The target is an acyl carrier protein from Psychromonadaceae: MDSLELKTLILEELNNIAPEIEPHEVPDDQDMRDALELDSMDFLNLVTAVSKRTQAAIPEADYPKVLTVNGMVEYLLNVLN

The starting binder is an antibody Fv: VH: QVQLVQSGAEVKKPGSSVKVSCKASGGTSNKYIVSWVRQAPGQGLEWMGWIYVADGETNYAQKFQGRVIITADESSNTAYMELNSLKSEDTAVYYCAKMWYVIDDRTGKPIDGRLKIWGQGTMVTVSS VL: DIVLTQTPLSLPVSLGDQASISCRSSQSLLDSNGNNRLHWYLQKPGQSPKLLIYKASNLQSGVPDRFSGSGSGTDFTLKISRVEAEDLGVYFCSQINESLRATFGAGTKLELK

A model of the two together, with the target as the first chain:
């Protein structure tokens, strides 16, 4: 999967969690929890759904690396390639 | 929860115009696209055009060029479709639908477009 | 514009049957990312269309796994492994291009026989 495919996957799962969020308004380099007002359960559901769809493990110890869209894409590219 | 609610059924005479409304609720942004799709009785779906609500940019199907006007009131999150010079063939249910899409950062163009959320439909009957 | 041709236009079934619906495109729907821009909608009687399958093979959230989509380029298939009463209605294939312009197939009516 390339970076655009991973970003699209993340945006799809964000939309499933919070349907009011427009995908093209999600900032790439800001903490998603703050920028999108996600609570801790929303963020856990996002990481879980993304981990399941990509078949990439994201351990809780690594959550600080996946707080932004670009950070999560970079993390997944590293794990999958 | 995002919902699209359309205006009520209309009966029109040939040569007149109709304006159907589509109000979005449950969203927090005006930066989205609404498409209009119609369906004549017993027939298939026919795309008419779209509007980007934030700036009013439109794109029309060639078949409706010159007859359809799609507008939006961003302050009320409402899109409108106006069809002019009505004929009996324009008798149909008119749907609005909200587009899901992403922007490809490399090209700046939309990709992965699909119609995820649909209004309930508005029956427009054109009869003499 | 891209023309989508569905076959059959009417598909009579008994409950529990497997159903298969075809959609053929006048142009390849494969994009530069390897995704097929082909989507399937179900319109139940008296209701608005609902998205079932996006990008040829991805099930929309909440859609039962008895539905599947396959195909690439110009030839696409929707299958139902065991038809249930709630599956009856009209199935449409659709594509949306990079200008977000849409076209639809003529529809396939899945009905009891």
């Amino acid at each position: 999967m390339d970076s655009l495919e991973l970003k699209t996957l993340i945006l799809e799962e964000l939309n499933n969690i919070a349907p009011e969020i427009e995908p093209h308004e999600v900032p790439d380099d800001q903490d998603m929890r703050d920028a999108l007002e996600l609570d801790s359960m929303d963020f856990l559901n996002l990481v879980t759904a993304v981990s399941k769809r990509t078949q990439a493990a994201i351990p809780e110890a690594d959550y600080p690396k996946v707080l932004t869209v670009n950070g999560m894409v970079e993390y997944l590219l590293n794990v999958l390639n | 929860q995002v919902q699209l609610v359309q205006s009520g059924a209309e009966v029109k005479k040939p040569g007149s115009s109709v304006k159907v409304s589509c109000k979005a609720s449950g969203g927090t942004s005006n930066k989205y696209i609404v498409s209009w799709v119609r369906q004549a009785p017993g027939q298939g779906l026919e795309w008419m055009g779209w509007i980007y609500v934030a700036d009013g940019e439109t794109n029309y199907a060639q078949k409706f060029q010159g007859r359809v006007i799609i507008t939006a009131d961003e302050s009320s999150n409402t899109a409108y479709m106006e069809l002019n010079s009505l004929k009996s063939e324009d008798t149909a249910v008119y749907y609005c639908a909200k587009m899901w899409y992403v922007i490809d950062d490399r090209t700046g163009k939309p990709i992965d477009g699909r119609l995820k959320i649909w209004g309930q439909g508005t029956m427009v009957t054109v009869s003499s | 514009d891209i023309v989508l041709t569905q076959t059959p236009l009417s598909l009579p079934v008994s409950l529990g049957d497997q159903a298969s619906i075809s959609c053929r495109s006048s142009q390849s729907l494969l994009d530069s990312n390897g995704n097929n821009r082909l989507h399937w909608y179900l319109q139940k009687p008296g209701q608005s269309p609902k998205l079932l399958i996006y990008k040829a093979s991805n099930l929309q959230s909440g859609v039962p796994d008895r539905f599947s989509g396959s195909g690439s380029g110009t030839d696409f298939t929707l299958k139902i492994s065991r038809v249930e009463a709630e599956d009856l209605g009209v199935y449409f294939c659709s594509q949306i291009n990079e200008s977000l312009r849409a076209t639809f197939g003529a529809g396939t009516k899945l009905e009891l026989k």

Binder residues are marked HC (heavy chain) or LC (light chain) and numbered sequentially along each chain; unmarked residues belong to the target. The structures are models, and every verdict on binding is predicted from them rather than measured.

The site is a largely acidic surface of helices and loops. HC CDR-H1 lies along E20, H24 and E25, while HC CDR-H3 reaches from L4 and K7 across L11, E12 and N15 to E22 and P23. LC CDR-L2 sits by E12 and N16. Each candidate is compared with the parent sequence, the best design up to that point.

Q: HC G27 only grazes E20, HC T28 has no steady partner, and LC S61 brushes N16. What follows from HC G27->L, HC T28->K and LC S61->M?

A: This candidate is expected to be a much stronger binder and becomes the parent sequence. HC L27 packs on E20, as does HC K28, which also makes a backbone-to-backbone hydrogen bond with it and a salt bridge with E37. LC M61 rests on N16, and HC Y32 now meets E22. Longer side chains probably fill unused space, and lysine suits the acidic surroundings, though no mutation can be credited alone.

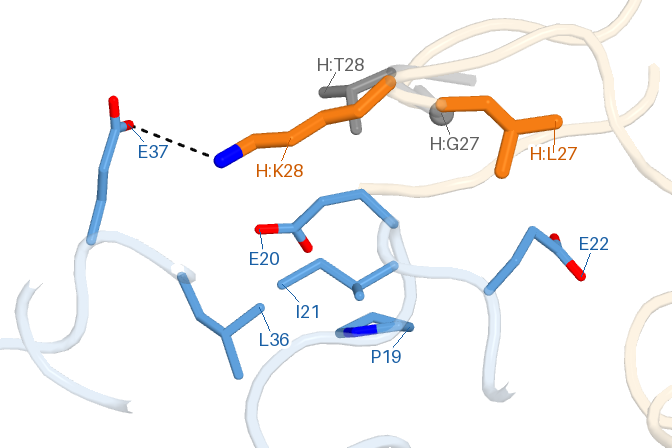
HC T28->K and HC G27->L near target E20 and E37, with old side chains gray, new ones orange and target residues blue. Throughout, dashed lines are the polar contacts of just the one model drawn; only those that persist from model to model count as bonds in the text.

Q: LC M61 packs against N16. What does LC M61->Y do?

A: Predicted binding is essentially unchanged, so methionine stays. Tyrosine lies against N16 too, suggesting that either large side chain can cover it.

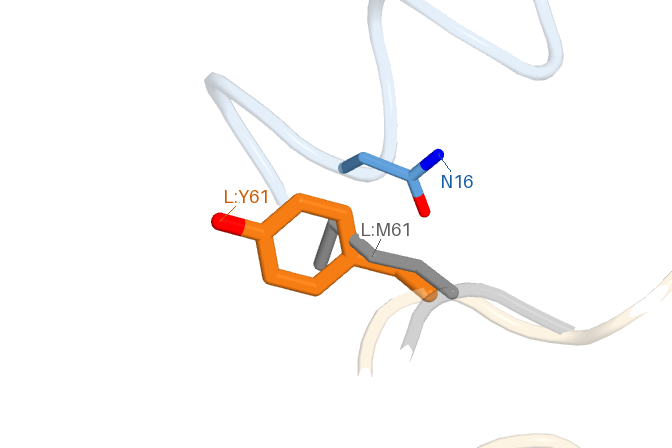
LC M61->Y beside target N16.

Q: HC Y101 lightly touches P23 and H24, and LC K55 forms a salt bridge with E12. How do HC Y101->R and LC K55->R fare?

A: Predicted binding is sharply reduced, and the pair is dropped. The model cannot place this binder reliably, leaving the cause open, but added positive charge is evidently no guarantee on an acidic target.

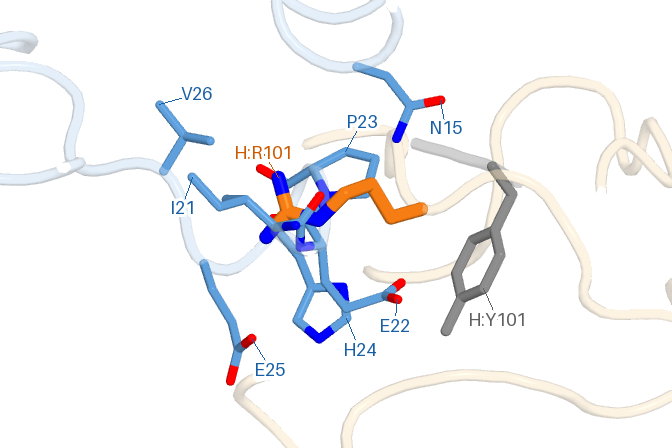
HC Y101->R laid onto the parent sequence's pose, near target P23 and H24.

Q: HC R114 packs on E12 and pairs with its charge, while LC M61 covers N16. What about HC R114->Y with LC M61->S?

A: A weaker binder is expected, and the parent sequence stands. HC Y114 only skims E12, and LC S61 hardly reaches N16. The lost salt bridge, the lost packing or both could be responsible.

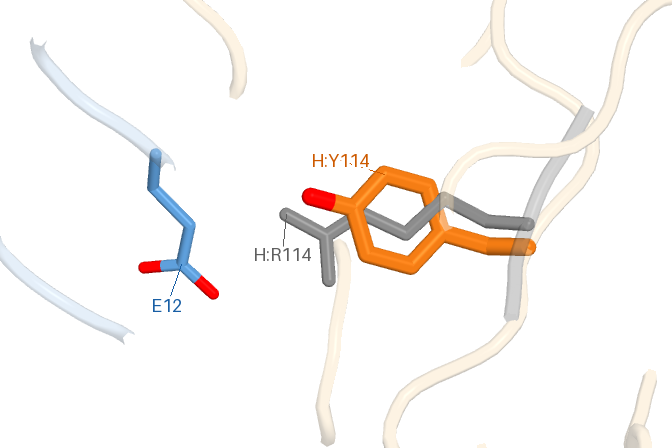
HC R114->Y beside target E12.

Q: HC Y32 rests on E22, HC V102 on L11 and P23, and HC D105 forms a salt bridge with K7 while lying near the like-charged D28. What comes of HC Y32->G, HC V102->G and HC D105->N?

A: Predicted binding falls steeply, and none is kept. No trustworthy pose emerges. The glycines remove packing surface and may loosen their loops, while asparagine gives up the charge facing K7; their shares cannot be separated.

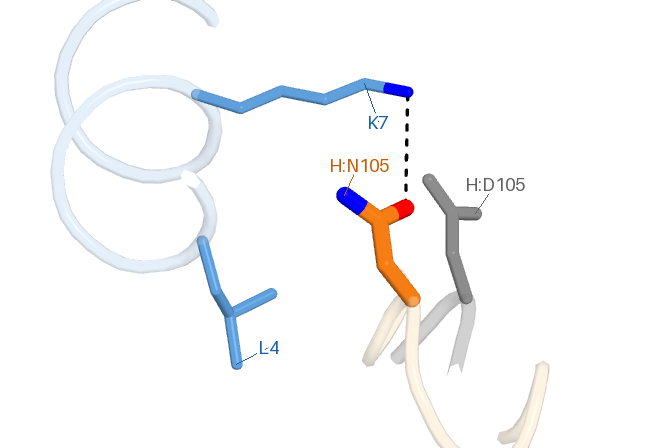
HC D105->N near target L4 and K7.

Q: HC S29 hydrogen-bonds to E25, HC Y52 grazes H24, and HC R114 pairs with E12. What happens with HC S29->D, HC Y52->R and HC R114->G?

A: The candidate is expected to be a far weaker binder and is set aside. Its placement is uncertain, but an aspartate near E25 could be repelled, and glycine cannot offset the charge of E12.

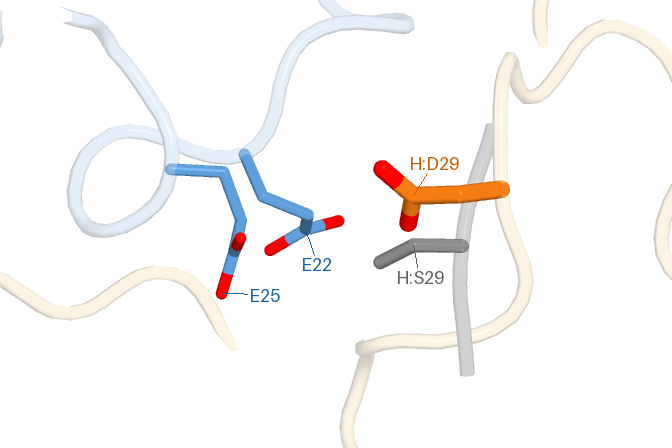
HC S29->D near target E22 and E25.

Q: HC S29 offers its small hydroxyl side chain to E25. What does HC S29->Y do alone?

A: Predicted binding is reduced, so serine remains. Tyrosine packs on I21, E22 and E25, but the hydrogen bond is gone. A well-placed polar contact seems to be worth more here than added bulk.

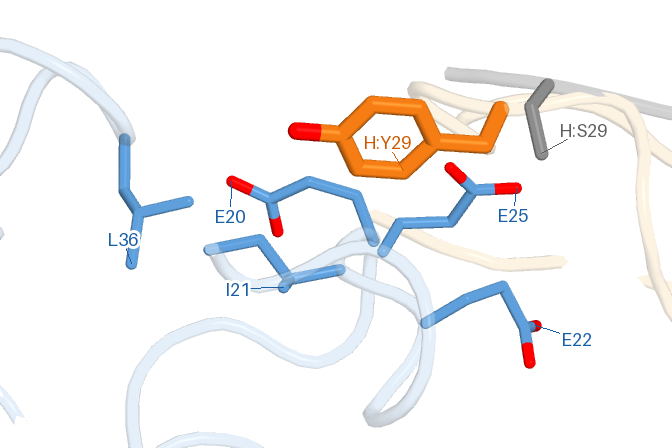
HC S29->Y near target I21, E22 and E25.

Q: HC G26 brushes E20, HC L27 packs on it, and HC S29 bonds to E25. Where do HC G26->S, HC L27->Y and HC S29->G lead?

A: They give a much weaker predicted binder and are discarded. HC S26 still only brushes E20, while HC Y27 packs on E20 and E22 and hydrogen-bonds to the latter. However, HC G29 scarcely meets E25, and HC K28 loses its backbone bond to E20. Those losses may outweigh the new contacts.

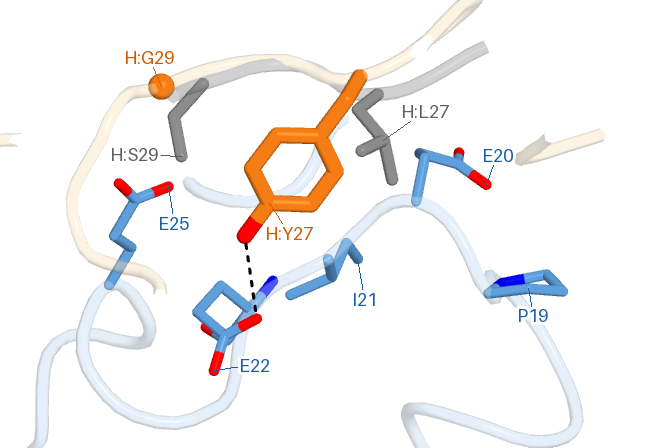
HC L27->Y and HC S29->G near target E20, E22 and E25.

Q: HC D105 sits between attraction to K7 and possible repulsion from D28. What is the balance after HC D105->T?

A: Predicted binding is reduced, and aspartate is retained. Threonine finds no steady partner, so the salt bridge apparently gives more than the nearby like charge costs.

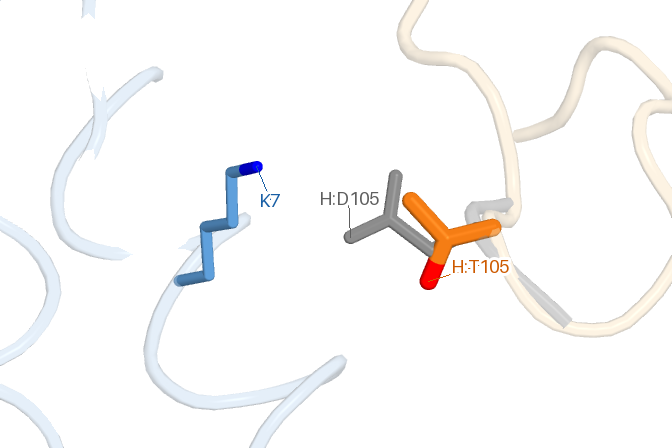
HC D105->T beside target K7.

Q: HC K98 forms a salt bridge with E22, and HC W100 packs on L11, E12, N15 and P23. How do HC K98->Y and HC W100->S compare?

A: A far weaker binder is expected, and neither is adopted. The model settles on no reliable pose. Removing both a charge pair and a broad aromatic surface plausibly undermines the center of the interface.

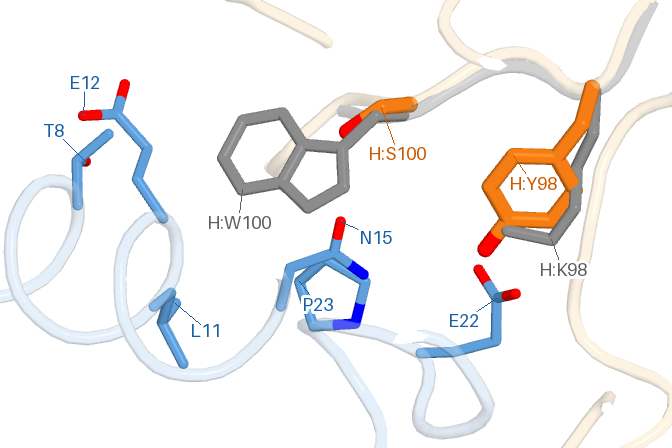
HC W100->S and HC K98->Y laid onto the parent sequence's pose, near target L11, N15, E22 and P23.

Q: HC W100 lies against L11, E12, N15 and P23. What follows from HC W100->F alone?

A: Predicted binding is improved, making this the new parent sequence. Phenylalanine keeps the same partners. Elsewhere HC I103 packs on H24, and HC K116 and LC Q60 gain hydrogen bonds to N16, although HC D104 leaves L4. The smaller ring may let neighboring residues settle more favorably.

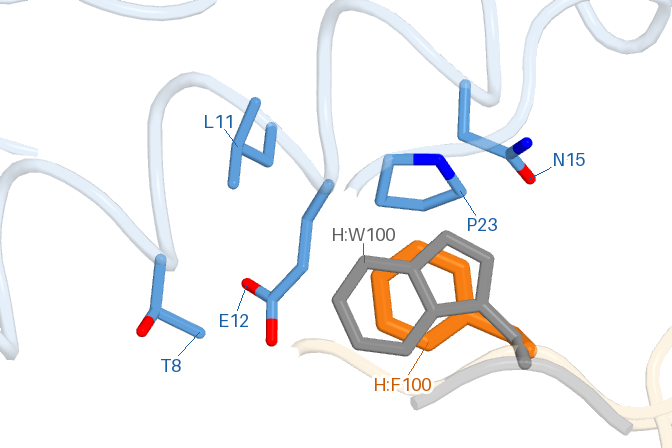
HC W100->F among target L11, E12, N15 and P23.

Q: HC G113 has no steady target contact, and HC K116 hydrogen-bonds to N15 and N16. What results from HC G113->P with HC K116->L?

A: The candidate is expected to be a stronger binder, and both mutations are carried forward. HC P113 has no steady contact either, and HC L116 merely grazes N15, while HC K28 gains packing on I21 and HC D104 returns to L4. The mutated residues' own contacts do not explain the gain. Proline might stiffen the loop usefully, but it is not tested alone.

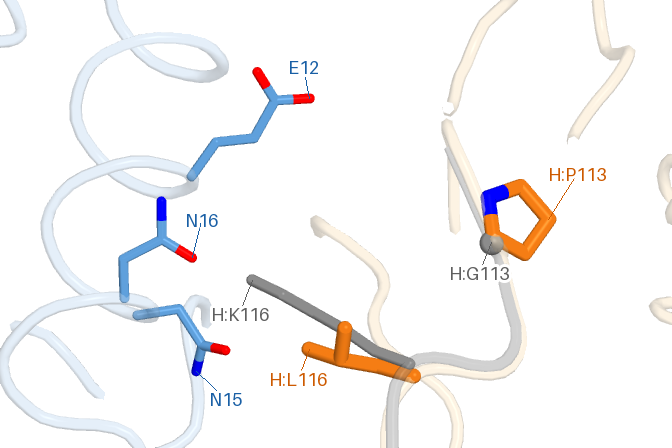
HC K116->L and HC G113->P near target E12, N15 and N16.

Q: HC K28 engages E20, I21 and E37, HC A54 has no steady partner, and HC Y101 now packs on H24. What do HC K28->T, HC A54->G and HC Y101->G bring?

A: Predicted binding is greatly reduced, and the parent sequence holds. With no dependable pose, the reason is a guess: threonine cannot replace the charge facing E37, and glycine has no ring to lay on H24.

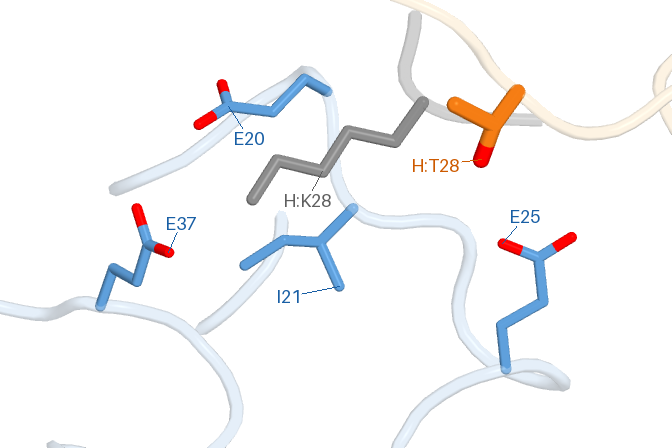
HC K28->T near target E20, I21 and E37.

Q: LC Y54, a framework residue, packs on E12 and hydrogen-bonds to R53. What is the effect of LC Y54->N?

A: This is expected to be a weaker binder, so tyrosine stays. Asparagine hardly touches E12 and misses R53, and the contacts of HC D104 with L4 and LC Q60 with N16 also disappear. The shorter side chain probably cannot span the same gap.

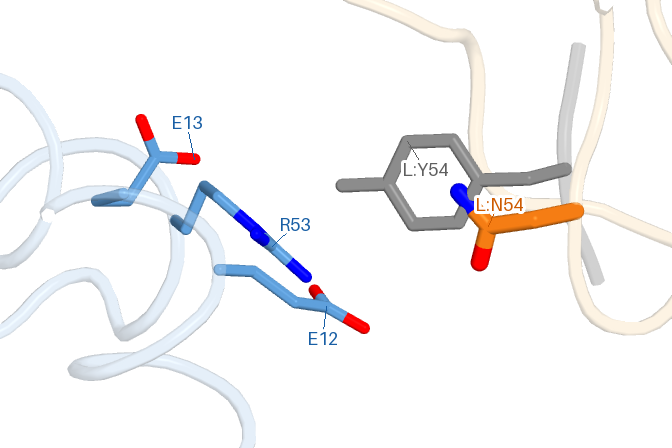
LC Y54->N near target E12, E13 and R53.

Q: HC K28 contacts E20, I21 and E37, HC Y101 lies on H24, and LC M61 on N16. How do HC K28->T, HC Y101->G and LC M61->S fare together?

A: Predicted binding drops a long way, and the set is rejected. The binder shifts: HC T28 packs on P19, HC G101 skims E37, and LC S61 hydrogen-bonds to the backbone of E25. HC V2, HC K31 and HC Y32 lose their packing on P19, E25 and E22, respectively. Shrinking these side chains together likely removes what holds the original orientation.

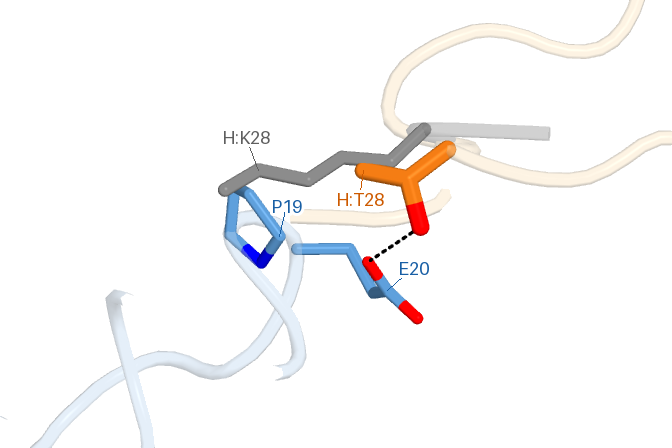
HC K28->T near target P19 and E20, with the parent binder laid onto the candidate's pose.

Q: HC R114 and LC K55 both form salt bridges with E12, and LC M61 packs on N16. What about HC R114->K, LC K55->L and LC M61->L?

A: A much weaker binder is predicted, and nothing carries over. LC L61 still covers N16, but HC K114 only brushes E12 and LC L55 has no steady contact. HC V102 gains T8 while HC Y101 loses H24. The likeliest cause is that E12 loses its positive partners; lysine keeps arginine's charge but may lack its reach.

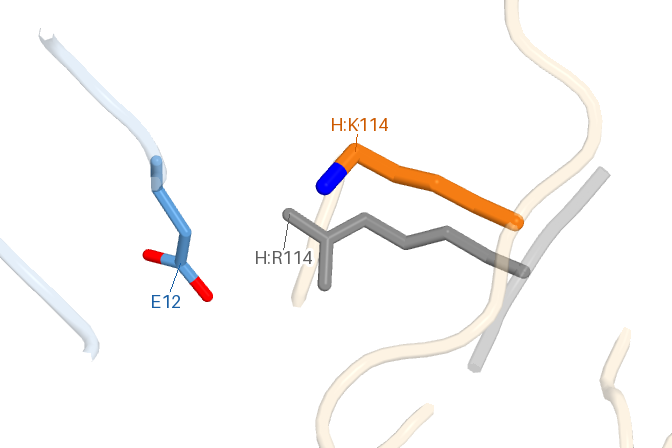
HC R114->K beside target E12.

Q: HC F100 now packs on E12, N15 and P23, HC V102 on L11, and LC Y54 contacts E12 and R53. What comes of HC F100->Y, HC V102->L and LC Y54->E?

A: Predicted binding is strongly reduced, leaving the parent sequence in place. HC Y100 trades E12 for P19, bonding to its backbone, and HC L102 spreads over T8, L11 and P23. HC K31 gains a salt bridge with E25 and HC R114 a hydrogen bond to N15, but packing on I21, E22 and L4 is lost elsewhere. LC E54 puts negative charge beside E12, a plausible liability that this combination does not isolate.

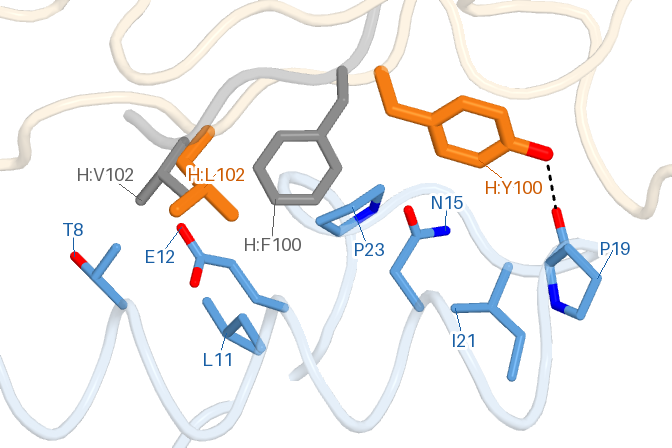
HC F100->Y and HC V102->L near target L11, N15, P19 and P23.

The best design overall carries HC G27->L, HC T28->K, HC W100->F, HC G113->P, HC K116->L and LC S61->M. It has a confidently modeled interface and is expected to be a far stronger binder than the start.

Its sequence is: VH: QVQLVQSGAEVKKPGSSVKVSCKASGLKSNKYIVSWVRQAPGQGLEWMGWIYVADGETNYAQKFQGRVIITADESSNTAYMELNSLKSEDTAVYYCAKMFYVIDDRTGKPIDPRLLIWGQGTMVTVSS VL: DIVLTQTPLSLPVSLGDQASISCRSSQSLLDSNGNNRLHWYLQKPGQSPKLLIYKASNLQMGVPDRFSGSGSGTDFTLKISRVEAEDLGVYFCSQINESLRATFGAGTKLELK

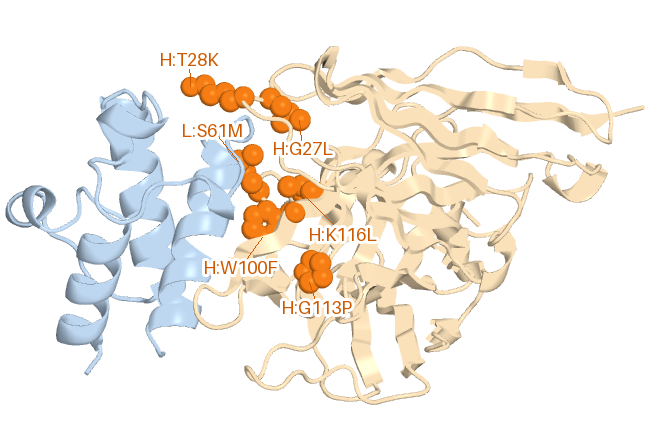
The whole final complex, with the target pale blue, the binder pale orange and side chains that differ from the start as orange spheres.

For this target, the predictions favor charges placed opposite specific partners: HC R114 and LC K55 at E12, HC K98 at E22, HC K28 at E37, and HC D105 at K7. Between them they favor nonpolar packing, with phenylalanine over tryptophan at HC 100 and valine at HC 102 against L11. Along the E20 to E25 stretch, the preferred design uses HC L27, the rings of HC Y32 and HC Y101, and a small hydrogen-bonding serine at HC 29. It also keeps tyrosine at LC 54 and a large side chain, methionine or tyrosine, at LC 61, and takes HC P113 and HC L116 as a pair.

The evidence is clearest at HC 29, HC 100, HC 105, LC 54 and LC 61, where mutations are tested singly. The predictions argue against bulk at HC 29 and against giving up salt bridges. More tentatively, they discourage acidic residues beside E12 or E25 and glycine in place of packing side chains.